Reviewing a minibinder against a YbaB/EbfC family protein

The target is a YbaB/EbfC family nucleoid-associated protein from a candidate division WWE3 bacterium, and the sequence used may be just one domain of it. Its site is mostly helical, formed by stretches near both ends of the chain, along with a short loop and the C-terminal tail.

Target sequence: MFDQMKKLNEMRKNAQNLQKELEMEILEVTHKGITVKLNGNMDYLALDSAGNDDEAIVDAINEASKKMKKVVEKKMRGRLGELGLNF

The starting design is a helical minibinder of 90 residues: MDDDDEKKRRRRRLKKLLKKLIRLLREYPENRSEENLRKIGRVILEMVKVSPRGLKVATEAFEVLMVLKADPDFDPEEAGEVLIEILEKQ

Predicted starting complex, target first:
């Protein structure tokens, strides 16, 4: 129960659980009338283009991606804060 | 414009970040200062922002850091090999 292999396995299990937690974060972004829903793994879950053209849809997707990356970064920053690290 | 060029750029960025991270993890047991912990934490945060694969590597790196902080006898070399494997797999 005290070897490095057991610690590595536990570490990887904990990392997978943390990864799933972050990937399951859901965000819904409305940008110029276009609604984009995605999770922290950058899976897009829904799009309501509201009749907008391709260029506007790309802009909304890029804005949603940018916001989700900030949400995930903030959560990881919070986890680092639990170790006593504040940036 | 080219998605493949963008993915190659992000992968190169992640490789550079991972090399820096592994170096810092190897050095941490010999100098466990708060400043060196901050350097590791900054690299982890940069990885998170690069891509979903960067997020996967960052969560593993975070758990390595937790173990290194709690157990001074833990050998970071095997953990580094795991991080490289995760980054290199598609």

All structures here are predicted, and every effect on binding is computed from them rather than measured. Each trial makes one mutation in the baseline, the best design so far, and is compared with it.

Trial 1 changes Arg38 to Glu in the binder's second helix, where the arginine lies against Phe87 of the target's tail. The mutation leaves the design an equally good binder in the prediction, and the baseline stays. Glutamate still meets Phe87, and the binder's Ile44 gains contact with target Leu80. Since reversing the charge makes so little difference, this contact probably relies on the side chain's carbon stem.

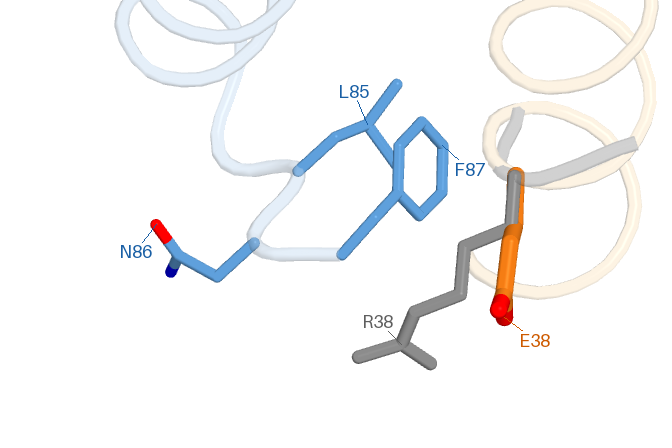
Arg38 to Glu beside target Leu85, Asn86 and Phe87, with the old side chain in gray, the new one in orange and the target's residues in blue. These views use one predicted model apiece and draw its polar contacts as dashes; the discussion ignores those that don't recur across predictions.

Trial 2 changes Glu63 to Arg in the binder's third helix. The glutamate rests on target Met11, Asn14 and Ala15. Here the prediction is that the variant binds the target far worse, and it is dropped. No reliable bound arrangement emerges, so there are no new contacts to read. A plausible cause is that a longer, positive side chain suits neither the space nor the charge of a site already rich in arginine and lysine.

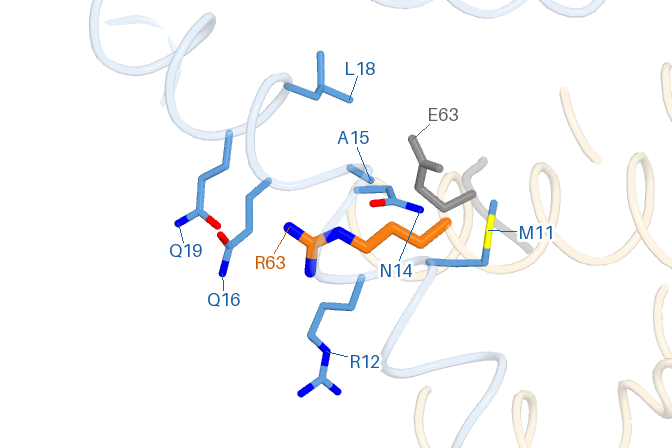
Glu63 to Arg, shown with target residues including Met11, Arg12, Asn14 and Ala15.

Trial 3 changes Leu37 to Met in the second helix, where the leucine touches Leu85 of the target's tail. The mutation is predicted to be neutral for binding and is not kept. Methionine reaches the same leucine, which suggests that either a branched or a straight hydrophobic side chain can serve here.

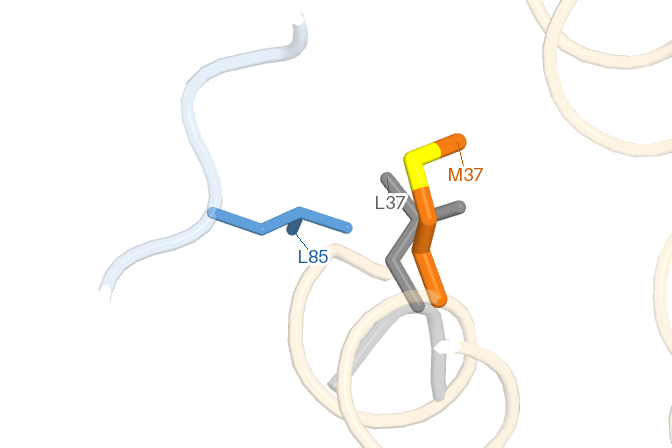
Leu37 to Met next to target Leu85.

Trial 4 changes Leu55 to Ile in the third helix. The leucine sits against target Leu22 and Val72. The variant probably binds the target better, going by the model, and becomes the baseline. Isoleucine keeps Val72 but gives up Leu22, and the binder's Phe62 loses target Leu18. Those losses do not explain a gain. Moving the branch closer to the backbone may let the helix settle more comfortably on this hydrophobic patch.

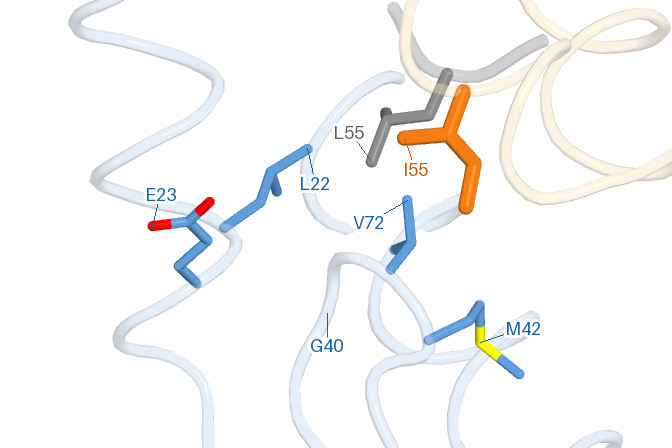
Leu55 to Ile among target Leu22, Glu23, Gly40, Met42 and Val72.

Trial 5 changes Phe74 to Leu in the loop after the binder's third helix. In the current baseline the ring lies against target Lys7. The mutation leaves a much weaker predicted binder and is set aside. Leucine touches Gln4 instead of Lys7. The binder's Val67 gains target Met11, but its Glu60 loses Ala15 and its Val82 loses Arg12. A broad aromatic face against the lysine may help position the binder along this whole target helix.

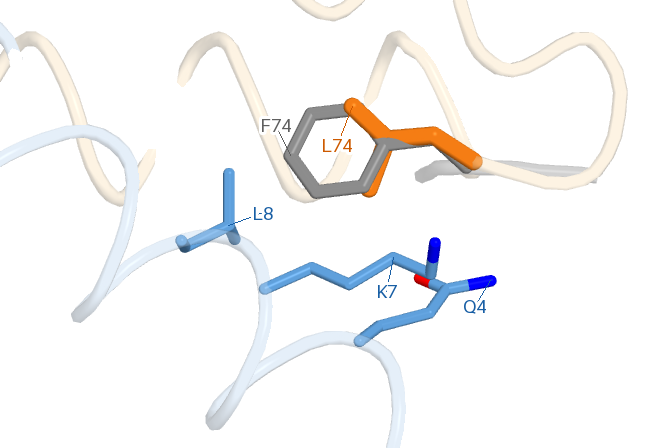
Phe74 to Leu near target Gln4, Lys7 and Leu8.

Trial 6 changes Glu78 to Asp in the binder's fourth helix, where the glutamate only grazes target Met5 and Leu8. The computed result is that the variant binds about as well as the baseline, which is unchanged. Aspartate just brushes Leu8. It keeps the charge, and the original contact is probably too light for a shorter reach to matter.

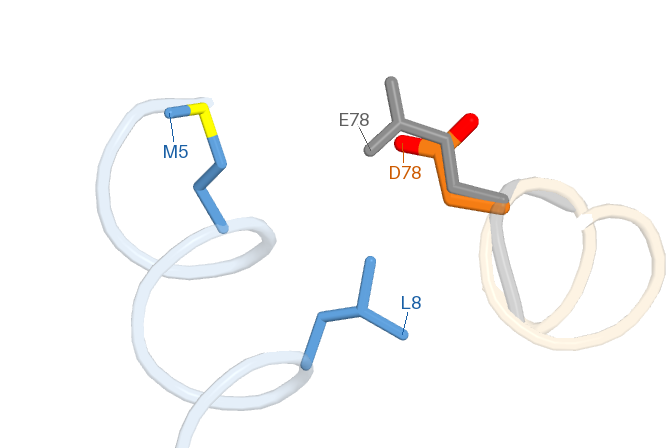
Glu78 to Asp beside target Met5 and Leu8.

Trial 7 changes Arg42 to Val in the second helix, where the arginine leans on target Phe87. The mutation is modelled as neutral for binding and is not adopted. Valine also contacts Phe87, while the binder's Val67 picks up target Met11 and its Asp71 stops packing against target Lys7. The phenylalanine apparently needs neither a long nor a charged partner at this position.

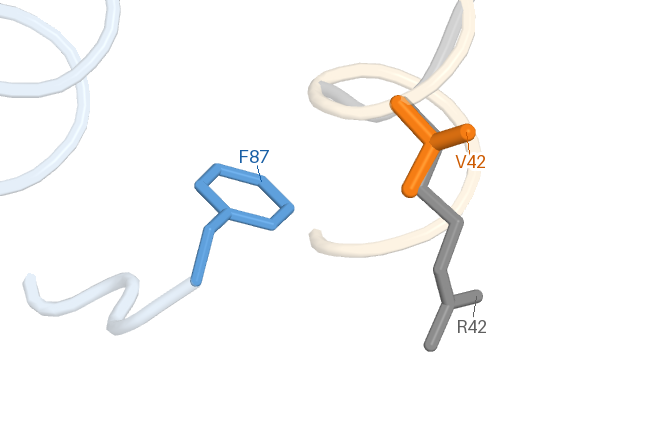
Arg42 to Val next to target Phe87.

Trial 8 changes Val64 to Ala in the third helix, where the valine meets target Met11. The variant is expected to bind the target better, and it becomes the baseline, with Ile55 carried along. Alanine still touches Met11, and the binder's Val67 and Val82 now do too. Farther off, its Arg38 gains target Leu85. The smaller side chain may make room for the methionine to nestle among several binder residues, and alanine also suits a helix better than valine does.

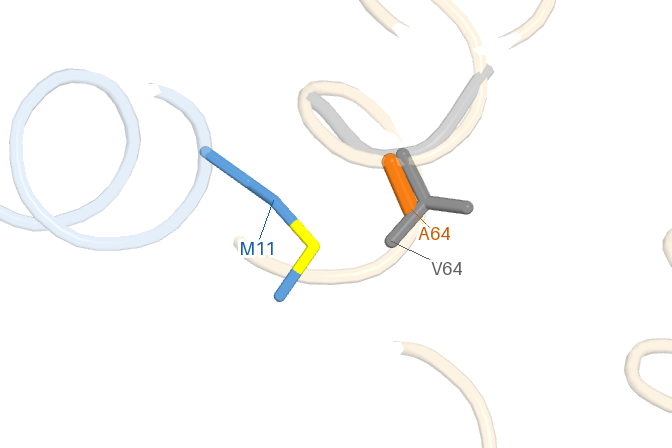
Val64 to Ala against target Met11.

Trial 9 changes Lys49 to Phe in the second helix. The lysine forms a salt bridge with target Glu73. The mutation leaves predicted binding about level, so the baseline keeps its lysine. The ring spreads over target Lys69, Lys70 and Glu73, while the binder's Leu45 gains Glu73 and its Arg38 loses Leu85. Packing along the stems of these charged residues may roughly repay the lost salt bridge.

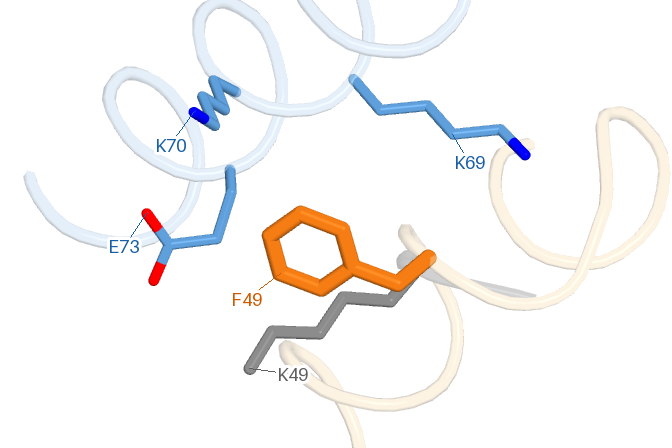
Lys49 to Phe with target Lys69, Lys70 and Glu73.

Trial 10 changes Val82 to Ile in the fourth helix, where the valine contacts target Leu8, Met11 and Arg12. In the prediction this variant binds about the same, and it is not carried forward. Isoleucine holds Met11 and Arg12 but no longer meets Leu8. There seems to be room for the extra carbon, though no reward for it.

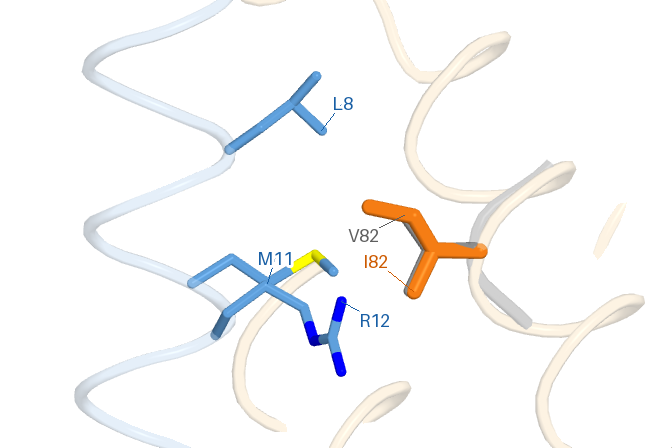
Val82 to Ile among target Leu8, Met11 and Arg12.

Trial 11 changes Val67 to Asn in the third helix. The valine lies on target Lys7 and Met11. The mutation is computed to be neutral for binding, and the baseline stands. Asparagine only skims those two residues. The binder's Ala64 loses Met11 and its Asp71 stops packing on Lys7, while its Asp75 gains packing on target Gln4. That this goes unpenalized suggests the valine's hydrophobic contact is dispensable, and it cautions against crediting Val67 for the gain in trial 8.

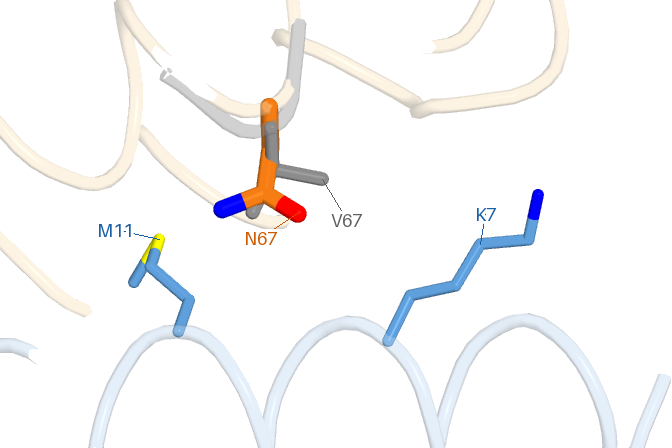
Val67 to Asn beside target Lys7 and Met11.

Trial 12 returns to Phe74 to Leu, now in the baseline containing Ala64, where the ring still rests on target Lys7. The variant is predicted to bind the target far worse and is discarded. Leucine contacts Gln4 and Leu8 but misses Lys7. The binder also loses the salt bridge from Glu60 to target Arg12, the backbone hydrogen bond from Asp75 to target Gln4, and the contact of Arg38 with target Leu85. A large drop on two backgrounds strengthens the inference that hydrophobicity alone is not enough here.

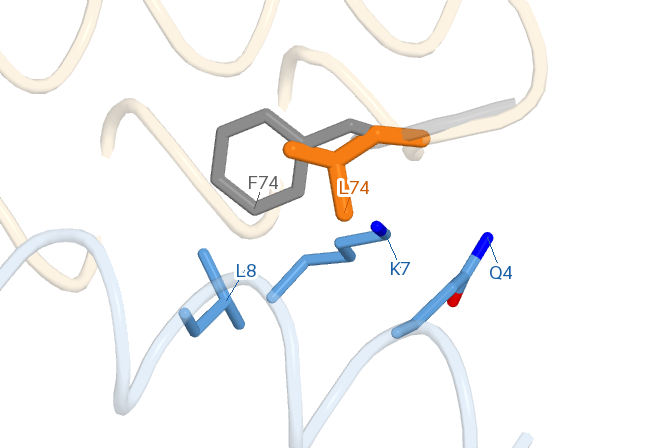
Phe74 to Leu in the Ala64 design, with target Gln4, Lys7 and Leu8.

Trial 13 changes Asp75 to Thr in the same loop, where the aspartate's backbone makes a hydrogen bond with target Gln4. The mutation leaves an equally good binder by prediction and is not retained. Threonine preserves that bond and adds another to Gln4. A backbone interaction can survive a change of side chain, and the extra bond may be worth little if it competes with water.

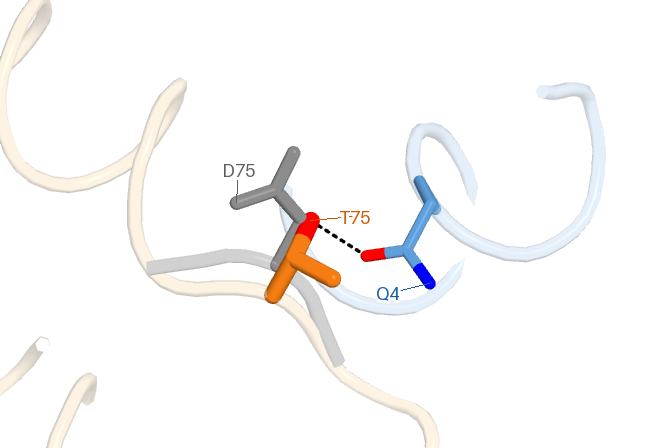
Asp75 to Thr next to target Gln4.

Trial 14 changes Val50 to Ile in the second helix, where the valine has only glancing contact with the target's Lys69. The modelled result is a variant that binds about the same, so the baseline holds. Isoleucine touches that lysine just as faintly. The position is probably too peripheral for one more carbon to help.

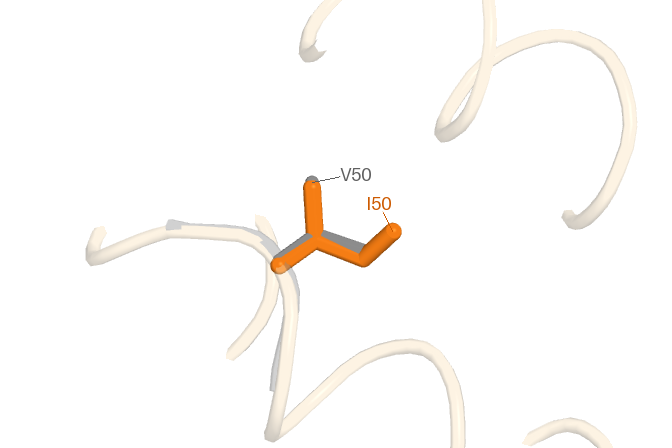
Val50 to Ile, with no target residue close enough to be drawn.

Trial 15 changes Phe74 to Trp, replacing the loop ring that lies on target Lys7. The mutation is predicted to be neutral for binding, and phenylalanine stays. Tryptophan keeps Lys7, also covers Gln4 and Leu8, and forms a hydrogen bond to the backbone of Gln4. Both aromatic residues reach the lysine and sustain predicted binding, while leucine does neither. The likely requirement is a flat ring, with no further benefit from enlarging it.

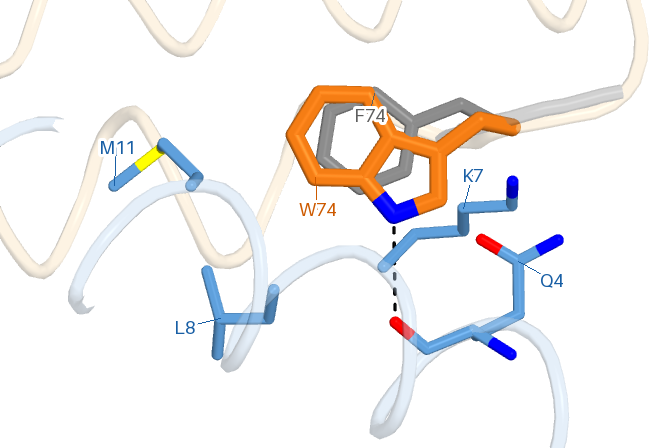
Phe74 to Trp among target Gln4, Lys7, Leu8 and Met11.

Trial 16 changes Phe62 to Leu in the third helix. This ring sits against target Met76, Arg79 and Leu80. The variant probably binds about equally, according to the model, and is not kept. Leucine retains Arg79 and Leu80 but loses Met76, while the binder's Leu37 gains target Leu83 and its Met66 gains target Arg79. Neighboring side chains appear able to compensate here, in contrast to the same substitution at position 74.

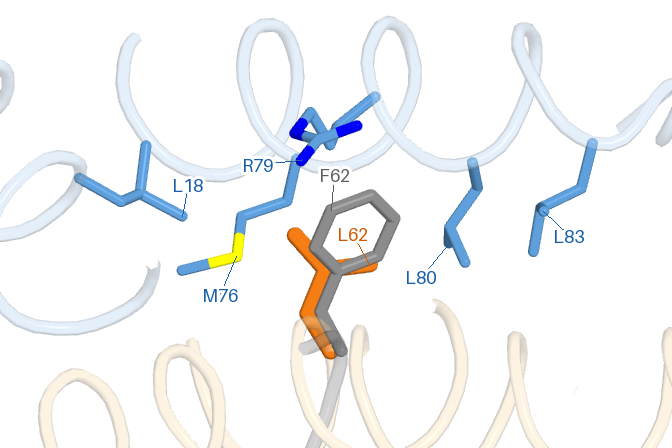
Phe62 to Leu with target Leu18, Met76, Arg79, Leu80 and Leu83.

Trial 17 changes Val50 to Ala, trimming the side chain that grazes the target's Lys69. The mutation leaves computed binding much as it was, and the baseline is unchanged. Alanine has no consistent contact with the target, and the binder's Lys49 comes near the like charge of target Arg77. With larger and smaller residues both tolerated, position 50 seems to contribute little.

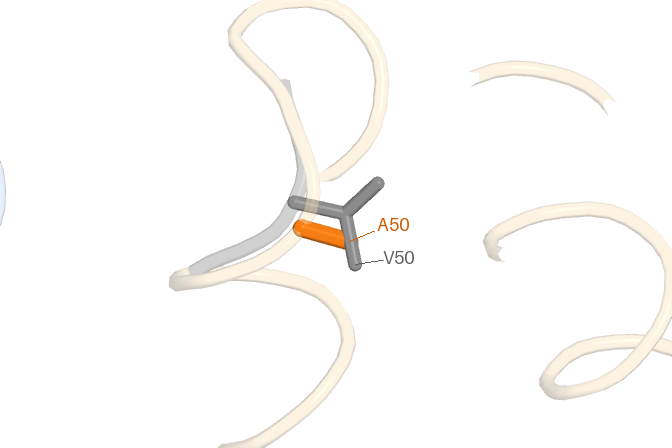
Val50 to Ala, with no target residue near enough to appear.

Trial 18 changes Glu60 to Val in the third helix. The glutamate forms a salt bridge with target Arg12 and touches Ala15. The prediction has this variant binding about the same, and it is not adopted. Valine keeps Ala15 and gives up the salt bridge. That pairing therefore seems optional, and its loss alone is unlikely to account for the drop in trial 12.

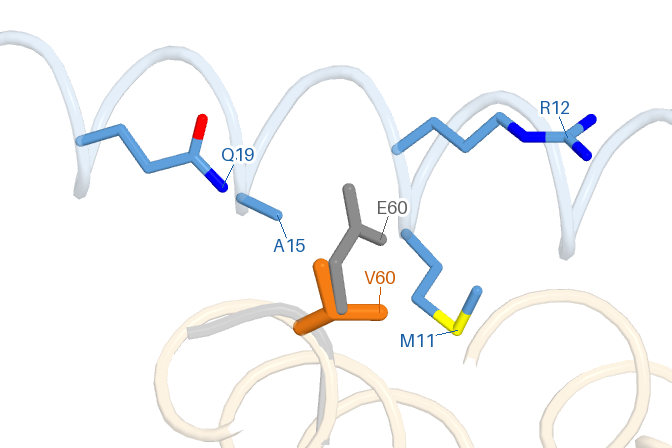
Glu60 to Val near target Met11, Arg12, Ala15 and Gln19.

Trial 19 changes Arg42 to Trp, at the second-helix position facing target Phe87. The mutation is expected to be neutral for binding, and the baseline keeps arginine. Tryptophan contacts Phe87, as arginine and valine do. Three such different side chains faring alike suggests that the end of the target's tail, which may be mobile, is not selective here.

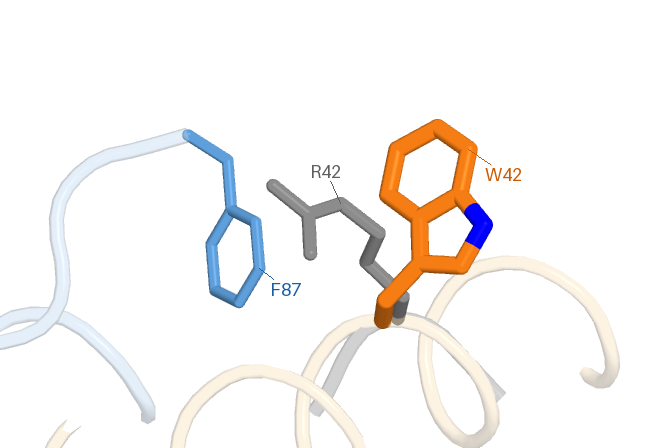
Arg42 to Trp next to target Phe87.

The best design overall carries two mutations, Leu55 to Ile and Val64 to Ala. It is predicted to bind better than the starting design, and its interface is modelled with confidence.

Final sequence: MDDDDEKKRRRRRLKKLLKKLIRLLREYPENRSEENLRKIGRVILEMVKVSPRGIKVATEAFEALMVLKADPDFDPEEAGEVLIEILEKQ

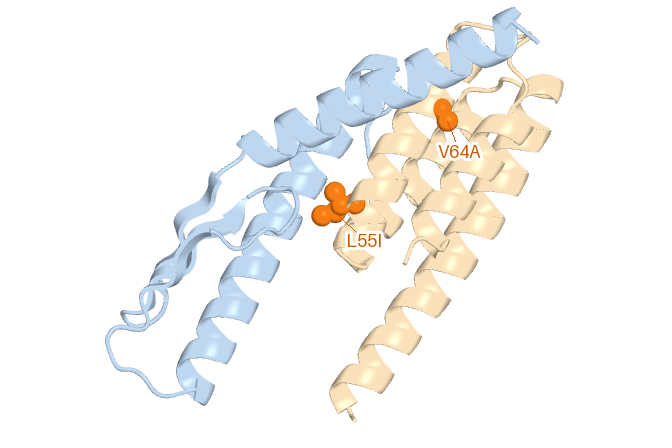
The whole final complex, with the target in pale blue, the binder in pale orange and the side chains that differ from the start as orange spheres.

The predictions favor a binder that lays its third helix across both helical stretches of the site, with closely fitted hydrophobic side chains. They prefer isoleucine to leucine at binder position 55, against target Val72, and alanine to valine at position 64, against target Met11. They also favor keeping Glu63, which in the final model lies on target Met11, Asn14 and Ala15 and forms a salt bridge with target Arg79. In the following loop, position 74 does best with an aromatic ring, phenylalanine or tryptophan, against target Lys7.

The target's hydrophobic patch of Met76, Leu80 and Leu83 is covered by the binder's Leu45, Phe62, Leu65 and Met66. Of these only position 62 is varied, and it accepts leucine. Binder positions 37, 38, 42, 49, 50, 60, 67, 75, 78 and 82 tolerate the substitutions tried, and no predicted gain comes from the added bulk or the extra hydrogen bond among them. The changes the predictions argue against are arginine at position 63 and leucine in place of the ring at position 74.